# Minibinder variants against a Thermodesulfobacteriota nicotinamidase

The binder covered a patch of this Thermodesulfobacteriota nicotinamidase made up of parts of two helices, a short stretch of strand, neighbouring loops and the N-terminus. Every structure and binding outcome described here came from computation, and none from experiment.

Target sequence: MKALLIIDMLNDFVKPDGALYCGKRAEEIIPEIVKLKKEFKEKGYPVIYLCDAHEPGDEEFSAFAPHCIRGSKGAQVVEELSPDSTDLVIYKTRFSGFYRTNLEAILRSLGIKELYLTGVCTSICVMDTAADAFYRGFKIKVPVKAVADFDEEFHNFALKRLEKIYKAELI

Starting sequence of the 75-residue minibinder: NRFLERFKNDPEYRKFIQKGLREFFKENGVTFSFEDESTARNRKAARMSILVLIFLESGDLKKAREVIEKVLELR

Predicted structure:
């Protein structure tokens, strides 16, 4: 059983007027993620959104500009990928979707063994989520056309690390 | 969430809950298996039946009701 994870495809990261805009590549991956979501939904596989959601004054803002404030437009999933009533949305406060969330328990309850990781940024939230998934025994696939980063060198290094260290299959 | 942890870790509790879900939906015209991964219809029904409980346990009654209606569309 497999699931699609859609990581941080939020207005503040993906849209040019976003507080922490990740660049044009973040927008360019939207069509591939739309396609993957449609395929997973049609085949009856879960789609799970991992969404940054901070309170004002979050300690993370000492290192990063304020972004994805809970309830703001910046914290909303981009319209092209809007969740429906049978999608799961998990709010997170740090890079990894597993950190202080119910993600593992939900995945186990659904019998999920394999994760397709998509979204932004390849070297940050995608990478940290993959690390936590690997520690928990999940198999990982990364559709290369469905992940993006603000820096091409960071992106390419992250893909190498995902494959060589976390044993992800790059597809 | 104590429901998710028990469902994950306790086979007898999991069987009890799965039986209840199957019987509820069967009485409402939807038959499915939690073990059969061969068809999209069965995967949808099994997955969404668990989502109902996840949303009920989180207090999201609107989403729980919407998911029930989606399972019933598989009649």
């Amino acid at each position: 059983m497999k699931a699609l994870l859609i990581i941080d495809m939020l207005n503040d990261f993906v849209k040019p007027d976003g507080a922490l805009y990740c660049g044009k590549r973040a927008e360019e991956i939207i069509p591939e993620i739309v396609k993957l979501k449609k395929e997973f939904k049609e085949k009856g596989y879960p789609v799970i959104y991992l969404c940054d959601a901070h309170e004002p004054g979050d300690e993370e803002f000492s290192a990063f500009a304020p972004h994805c404030i809970r309830g703001s437009k910046g914290a909303q999933v981009v319209e092209e990928l809007s969740p429906d009533s049978t999608d799961l949305v998990i709010y997170k406060t740090r890079f990894s979707g597993f950190y202080r969330t119910n993600l593992e328990a939900i995945l186990r309850s659904l019998g999920i063994k394999e994760l397709y990781l998509t979204g932004v940024c390849t070297s940050i939230c995608v990478m940290d989520t993959a690390a936590d998934a690997f520690y928990r025994g999940f198999k990982i696939k990364v559709p290369v056309k469905a992940v993006a980063d603000f820096d091409e060198e960071f992106h390419n290094f992250a893909l190498k690390r995902l494959e060589k260290i976390y044993k992800a299959e790059l597809i | 969430n104590r429901f998710l942890e028990r469902f994950k870790n306790d086979p007898e509790y999991r069987k009890f809950i799965q039986k209840g879900l199957r019987e509820f939906f069967k009485e409402n015209g939807v038959t499915f298996s939690f073990e059969d991964e061969s068809t999209a219809r069965n995967r949808k029904a099994a997955r969404m039946s668990i989502l109902v409980l996840i949303f009920l346990e989180s207090g999201d009654l609107k989403k729980a009701r919407e998911v029930i209606e989606k399972v019933l569309e598989l009649r």

Each step applied mutations to the best design so far, and the resulting variant was ranked against it. Mutations always refer to binder residues.

## Step 1: Asn1→Ser, Leu4→Val, Leu51→Pro

Asn1 only grazed target Asn102. Leu4, in helix 1, lay against target Asn102, Ala105 and Ile106, and Leu51, in helix 3, against target Thr86 and Leu88. Versus the best design so far, this variant was predicted to be by far the weaker binder.

It could not be placed reliably on the target. Proline disrupts helical hydrogen bonding, making Pro51 a likely culprit, though it was not tested alone.

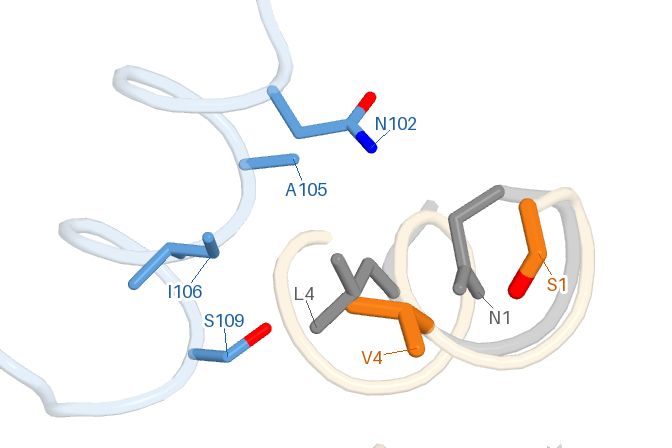
Leu4→Val and Asn1→Ser overlaid on the earlier design's pose near target Asn102, Ala105 and Ile106, with old side chains gray, new ones orange and target residues blue. In every panel, a dashed line is a polar contact in that particular model; the description keeps to bonds found in a majority of the models.

## Step 2: Leu4→Val, Lys44→Gln, Lys70→Tyr

Leu4 sat on the target helix bearing Ala105 and Ile106. Lys44, in helix 3, touched target Glu42 and Gly44, and Lys70, in helix 4, touched target Thr86. Predicted binding moved sharply downward.

No dependable complex emerged. The shorter valine may have reached the target helix poorly, but either lysine replacement could also have contributed.

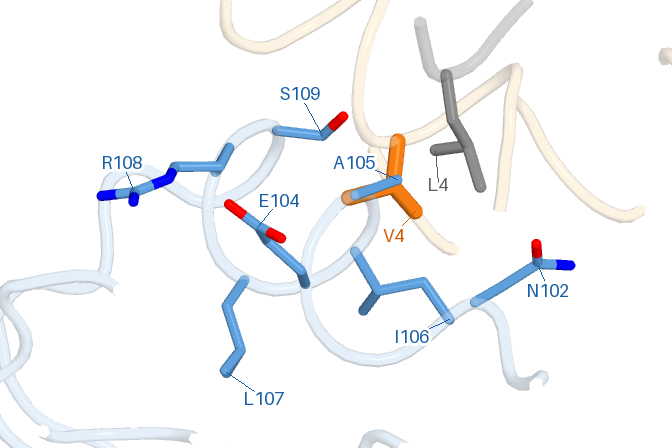
Leu4→Val overlaid on the earlier design's pose near target Asn102, Ala105 and Ile106.

## Step 3: Phe7→Tyr, Lys8→Val, Glu37→Trp

In helix 1, Phe7 rested on target Ser109 and Lys8 on target Arg108. Glu37, in a loop, met target Met1. The variant was modelled as a stronger binder than the best design so far, and all three mutations were carried forward.

Tyr7 and Trp37 kept the same partners, while Val8 touched both Arg108 and Ser109. Binder Lys44 gained a hydrogen bond to the backbone of target Glu42, and binder Leu51 left target Thr86. Removing a positive charge beside Arg108 may have helped, although no mutation could be credited alone.

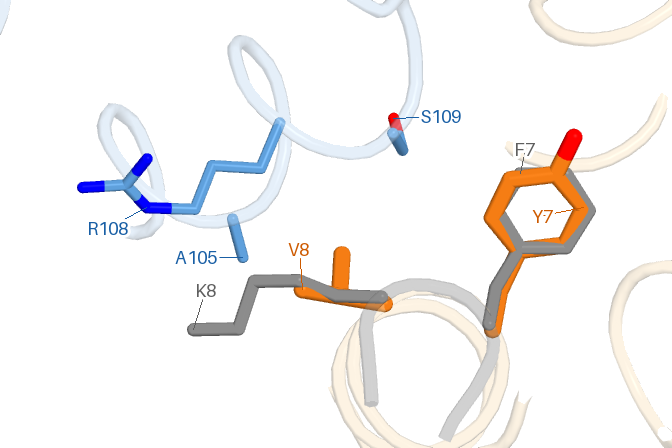
Lys8→Val and Phe7→Tyr with target Ala105, Arg108 and Ser109.

## Step 4: Ala40→Lys

Ala40, in helix 3, sat against target Lys43. Introduced into this binder, the lysine was a large setback for predicted binding.

Lys40 still touched target Lys43, but binder Leu4 lost target Ala105, and binder Lys44 lost its hydrogen bond. A long, positive side chain beside a target lysine probably caused crowding or repulsion that shifted the binder.

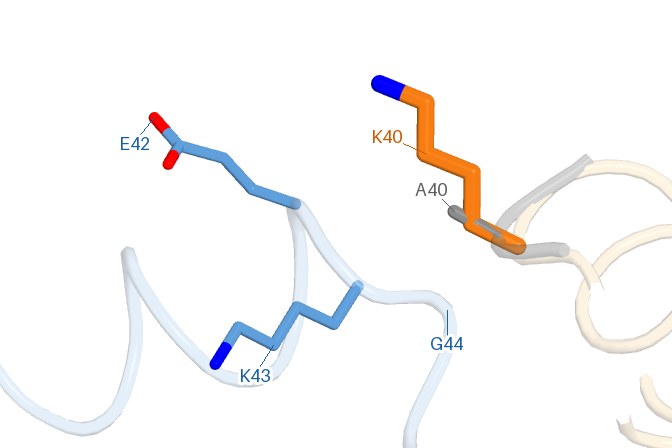
Ala40→Lys with target Glu42, Lys43 and Gly44.

## Step 5: Met48→Trp, Phe55→Lys

Both positions lay in helix 3, where Met48 only brushed target Thr86 and Phe55 leaned on target Leu88. The pair was predicted to make the design bind better, and both were kept.

Trp48 settled against Thr86, and Lys55 hydrogen-bonded to the backbone of target Asp87. Binder Leu51 regained Thr86, while binder Lys44 lost its bond to target Glu42. The gain could have come from the broad ring covering the target loop, the amine pairing with its backbone, or both.

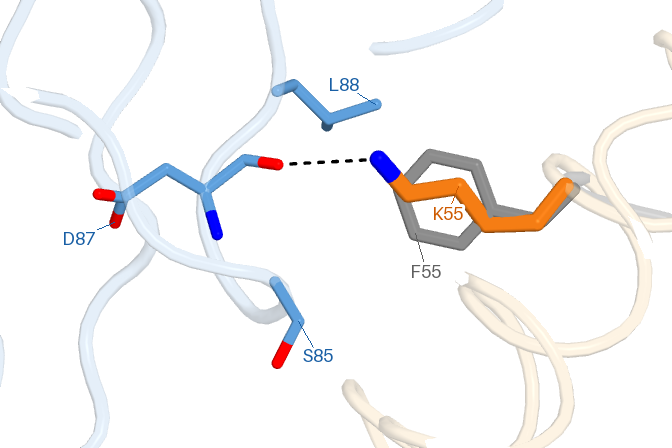
Phe55→Lys with target Ser85, Asp87 and Leu88.

## Step 6: Ile50→Trp, Leu51→His, Lys70→Ser

Ile50, in helix 3, contacted target Leu110. Leu51 contacted target Thr86 and Leu88, and Lys70 also reached Thr86. Against the best design so far, this variant was expected to be much the weaker binder.

Its position on the target was uncertain. A bulky tryptophan and a polar histidine plausibly fitted badly where aliphatic side chains had met the target's leucines.

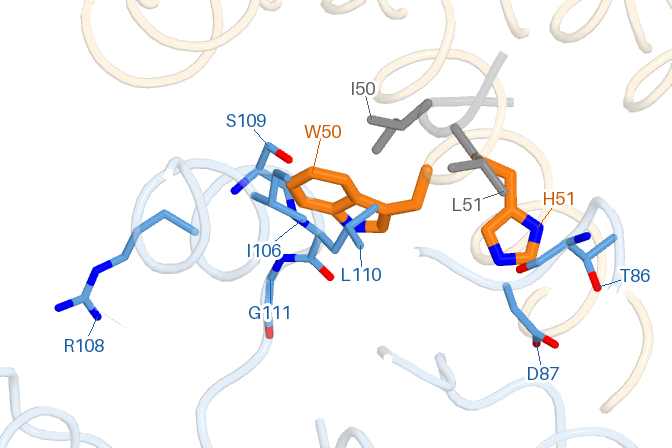
Leu51→His and Ile50→Trp overlaid on the earlier design's pose near target Thr86, Asp87 and Leu110.

## Step 7: Trp48→Gln

Trp48 lay across target Thr86. With glutamine in its place, computed binding fell steeply.

The model gave no trustworthy binding mode. As the only mutation, this showed that position 48 mattered, probably because a flexible, polar amide could not replace the ring's broad packing surface.

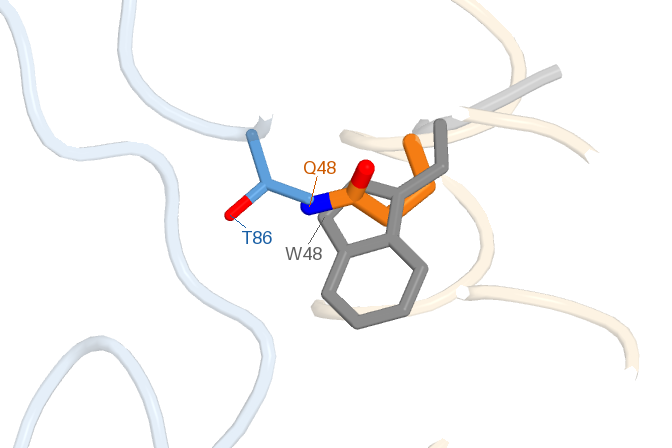
Trp48→Gln overlaid on the earlier design's pose beside target Thr86.

## Step 8: Arg43→Lys, Ile50→Val, Leu51→Val, Glu66→Thr

Binder Arg43 lay against target Met1, Gly44 and Tyr45 and hydrogen-bonded to the backbone of target Lys43. Ile50 touched target Leu110, Leu51 touched target Thr86 and Leu88, and Glu66, in helix 4, touched target Ser85. The variant was modelled as a far weaker binder than the best design so far.

No contacts could be assigned with confidence. All four side chains became smaller, so modest packing losses may have added up.

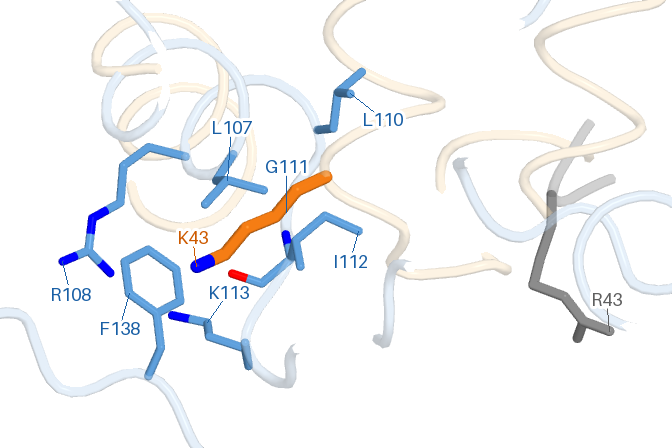
Arg43→Lys overlaid on the earlier design's pose, with target Arg108, Leu110 and Ile112.

## Step 9: Val8→Glu, Arg43→Ser, Trp48→Thr

Val8 nestled among target Ala105, Arg108 and Ser109. Arg43 bonded to the backbone of target Lys43, and Trp48 covered target Thr86. Together, the mutations were a major setback for predicted binding.

The variant found no convincing placement. It probably gave up packing at three separate parts of the site, though the share of each was unknown.

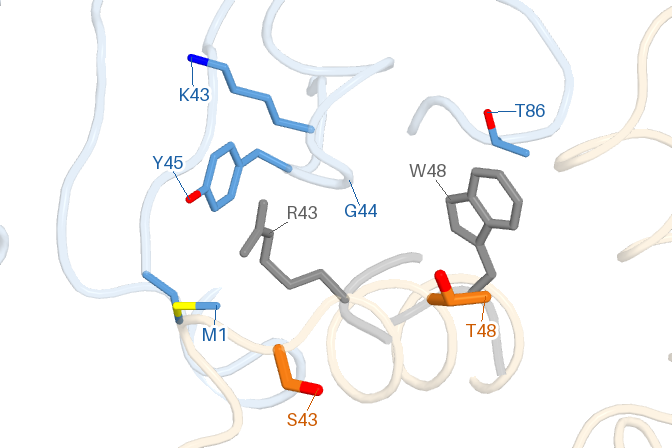
Arg43→Ser and Trp48→Thr overlaid on the earlier design's pose near target Met1, Lys43, Tyr45 and Thr86.

## Step 10: Lys44→Tyr, Arg47→Trp

Lys44 touched target Gly44. Arg47, a turn further along helix 3, touched target Met1 and Pro46 and hydrogen-bonded to the backbone of target Leu110. The pair was predicted to make the design bind far worse.

Tyr44 touched target Lys41 and Gly44 and bonded to the backbones of Lys41 and Glu42. Trp47 lay on target Pro46, Leu88 and Leu110, while binder Leu4 lost target Ala105. The new contacts did not explain the drop, though two large rings may have displaced the binder.

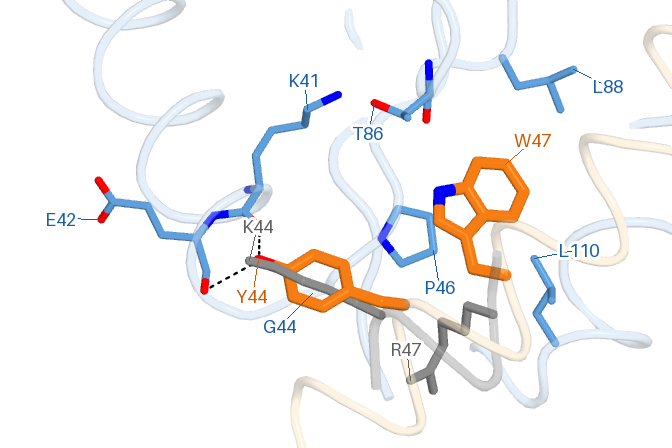
Arg47→Trp and Lys44→Tyr with target Lys41, Glu42, Pro46, Leu88 and Leu110.

## Step 11: Leu51→Ile

Leu51 spanned target Thr86 and Leu88. Versus the best design so far, the isoleucine variant was predicted to be the stronger binder, and it was carried forward.

Ile51 touched only Leu88, but other binder residues engaged. Ile54 met target Ile106, Val67 met target Ser85, and Lys55 bonded to the Ser85 backbone. Moving the side chain's branch point probably let the surrounding surfaces fit more closely.

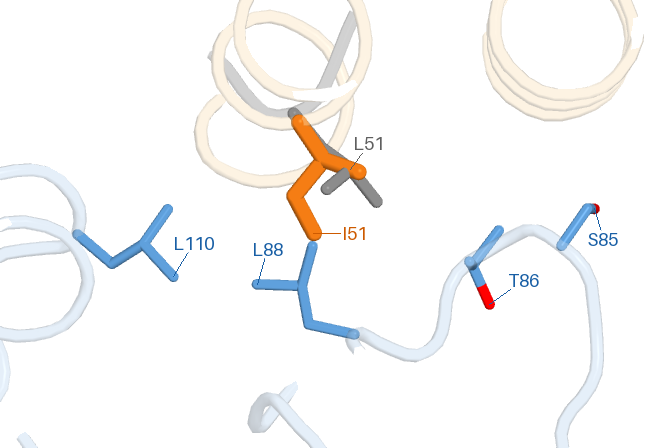
Leu51→Ile with target Ser85, Thr86, Leu88 and Leu110.

## Step 12: Arg47→Lys, Ile51→Val

Arg47 now touched target Met1 and Leu110 and bonded to the Leu110 backbone, while Ile51 rested on target Leu88. Predicted binding moved downward.

Lys47 and Val51 retained all these contacts, which left the decline unexplained. Valine, one carbon smaller, may have filled the space beside Leu88 less well.

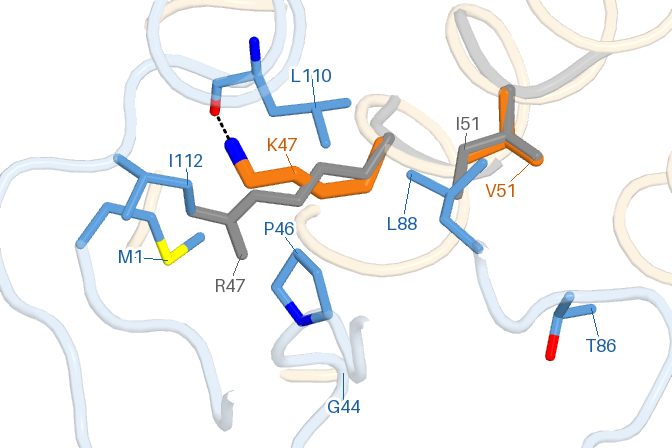
Arg47→Lys and Ile51→Val with target Met1, Leu88 and Leu110.

## Step 13: Leu4→Glu, Arg43→Lys

Leu4 contacted target Asn102, Ala105 and Ile106. Arg43 lay on target Gly44 and Tyr45 and bonded to the backbone of target Lys43. The variant was computed to be a far weaker binder than the best design so far.

No reliable arrangement of the two chains was found. Glutamate may have put a charge against a largely nonpolar patch, and lysine may have been a poor substitute for arginine's flat guanidinium group.

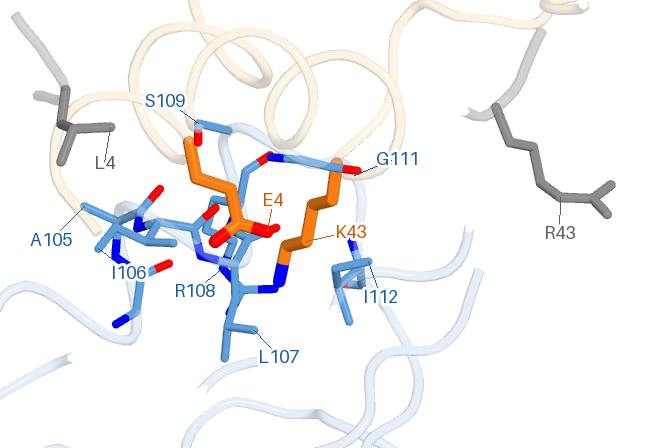
Leu4→Glu and Arg43→Lys overlaid on the earlier design's pose, with target Ala105, Ile106 and Leu110.

## Step 14: Trp37→Glu, Arg47→Ser, Trp48→Tyr, Ser58→Asn

Trp37 touched target Met1, Arg47 engaged target Met1 and Leu110, and Trp48 covered target Thr86. Ser58, in helix 3, had no lasting partner on the target. Introduced together, the mutations were an improvement for predicted binding, and all four were kept.

Glu37, a return to the starting residue, touched Met1 and hydrogen-bonded to its backbone. Tyr48 stayed on Thr86, Ser47 only skimmed the target, Asn58 remained clear of it, and binder Leu4 lost target Asn102. Removing Arg47 may have made room for the glutamate at the target's N-terminus, but the mutations were not separated.

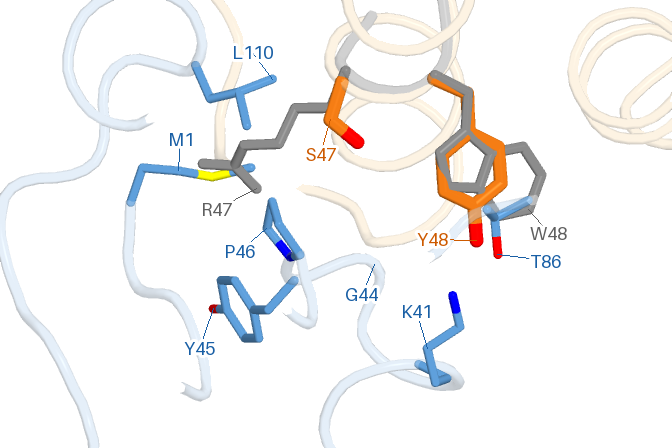
Arg47→Ser and Trp48→Tyr with target Met1, Pro46, Thr86 and Leu110.

## Step 15: Arg14→Lys, Ala46→Lys, Ser47→Asn, Glu57→Met

Arg14, in helix 2, and Ala46 and Glu57, in helix 3, made no consistent target contact. Ser47 grazed target Met1, Gly44, Pro46 and Leu110. The mutations were predicted to leave binding about the same and were not kept.

Lys46 reached Met1, while Asn47 touched Met1 and Pro46 and bonded to the Gly44 backbone. The cost of stripping water from these polar groups may have offset the added contacts.

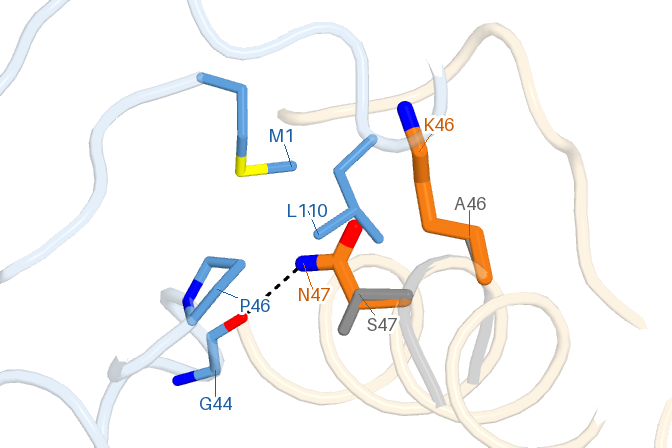
Ser47→Asn and Ala46→Lys with target Met1, Gly44 and Pro46.

## Step 16: Arg43→Asp

Binder Arg43 lay against target Met1, Gly44 and Tyr45 and bonded to the backbone of target Lys43. Versus the best design so far, the aspartate variant was predicted to be much the weaker binder.

Asp43 had no stable target contact, and binder Glu37 lost both its packing and its hydrogen bond with target Met1. Aspartate probably lacked both the reach and the hydrogen-bond donors that this position needed.

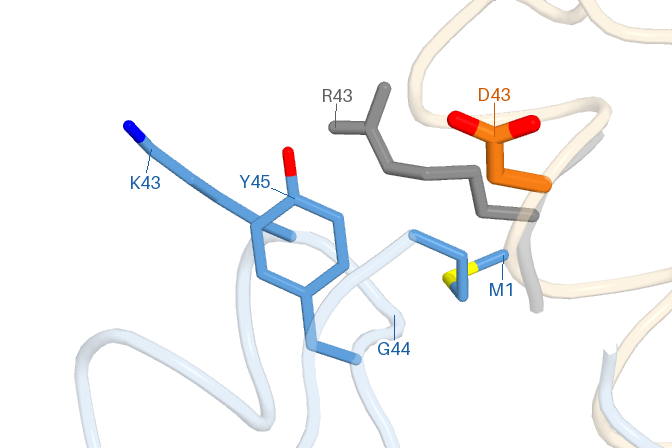
Arg43→Asp with target Met1, Lys43, Gly44 and Tyr45.

## What this target wants from a binder

The best design overall came from step 14 and was predicted to bind far better than the start, with a confidently modelled interface. Its net mutations were Phe7→Tyr, Lys8→Val, Arg47→Ser, Met48→Tyr, Leu51→Ile, Phe55→Lys and Ser58→Asn.

Final sequence: NRFLERYVNDPEYRKFIQKGLREFFKENGVTFSFEDESTARNRKAASYSIIVLIKLENGDLKKAREVIEKVLELR

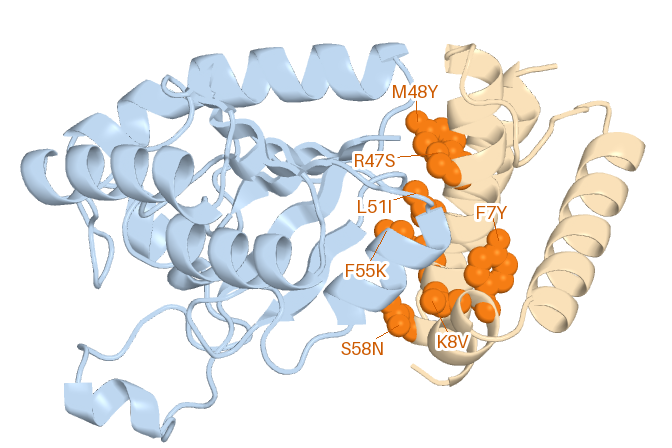
The whole final complex, with the target pale blue, the binder pale orange and side chains that differ from the start as orange spheres.

The clearest evidence came from single mutations in binder helix 3. The predictions favored a small residue at 40 beside target Lys43, arginine at 43 to reach the target backbone, an aromatic ring at 48 over target Thr86, and isoleucine at 51 against target Leu88.

On the weaker evidence of grouped mutations, they favored nonpolar Leu4 and Val8 against the target helix around Ala105, Ile50 on target Leu110, and Glu37 and Lys55 as backbone hydrogen-bond partners. Binder position 47 tolerated small polar residues.

The predictions disfavored lysine at 40, aspartate at 43 and glutamine at 48. They also disfavored combinations that shortened or charged position 4, placed large rings at both 44 and 47, or put proline, histidine or valine at 51.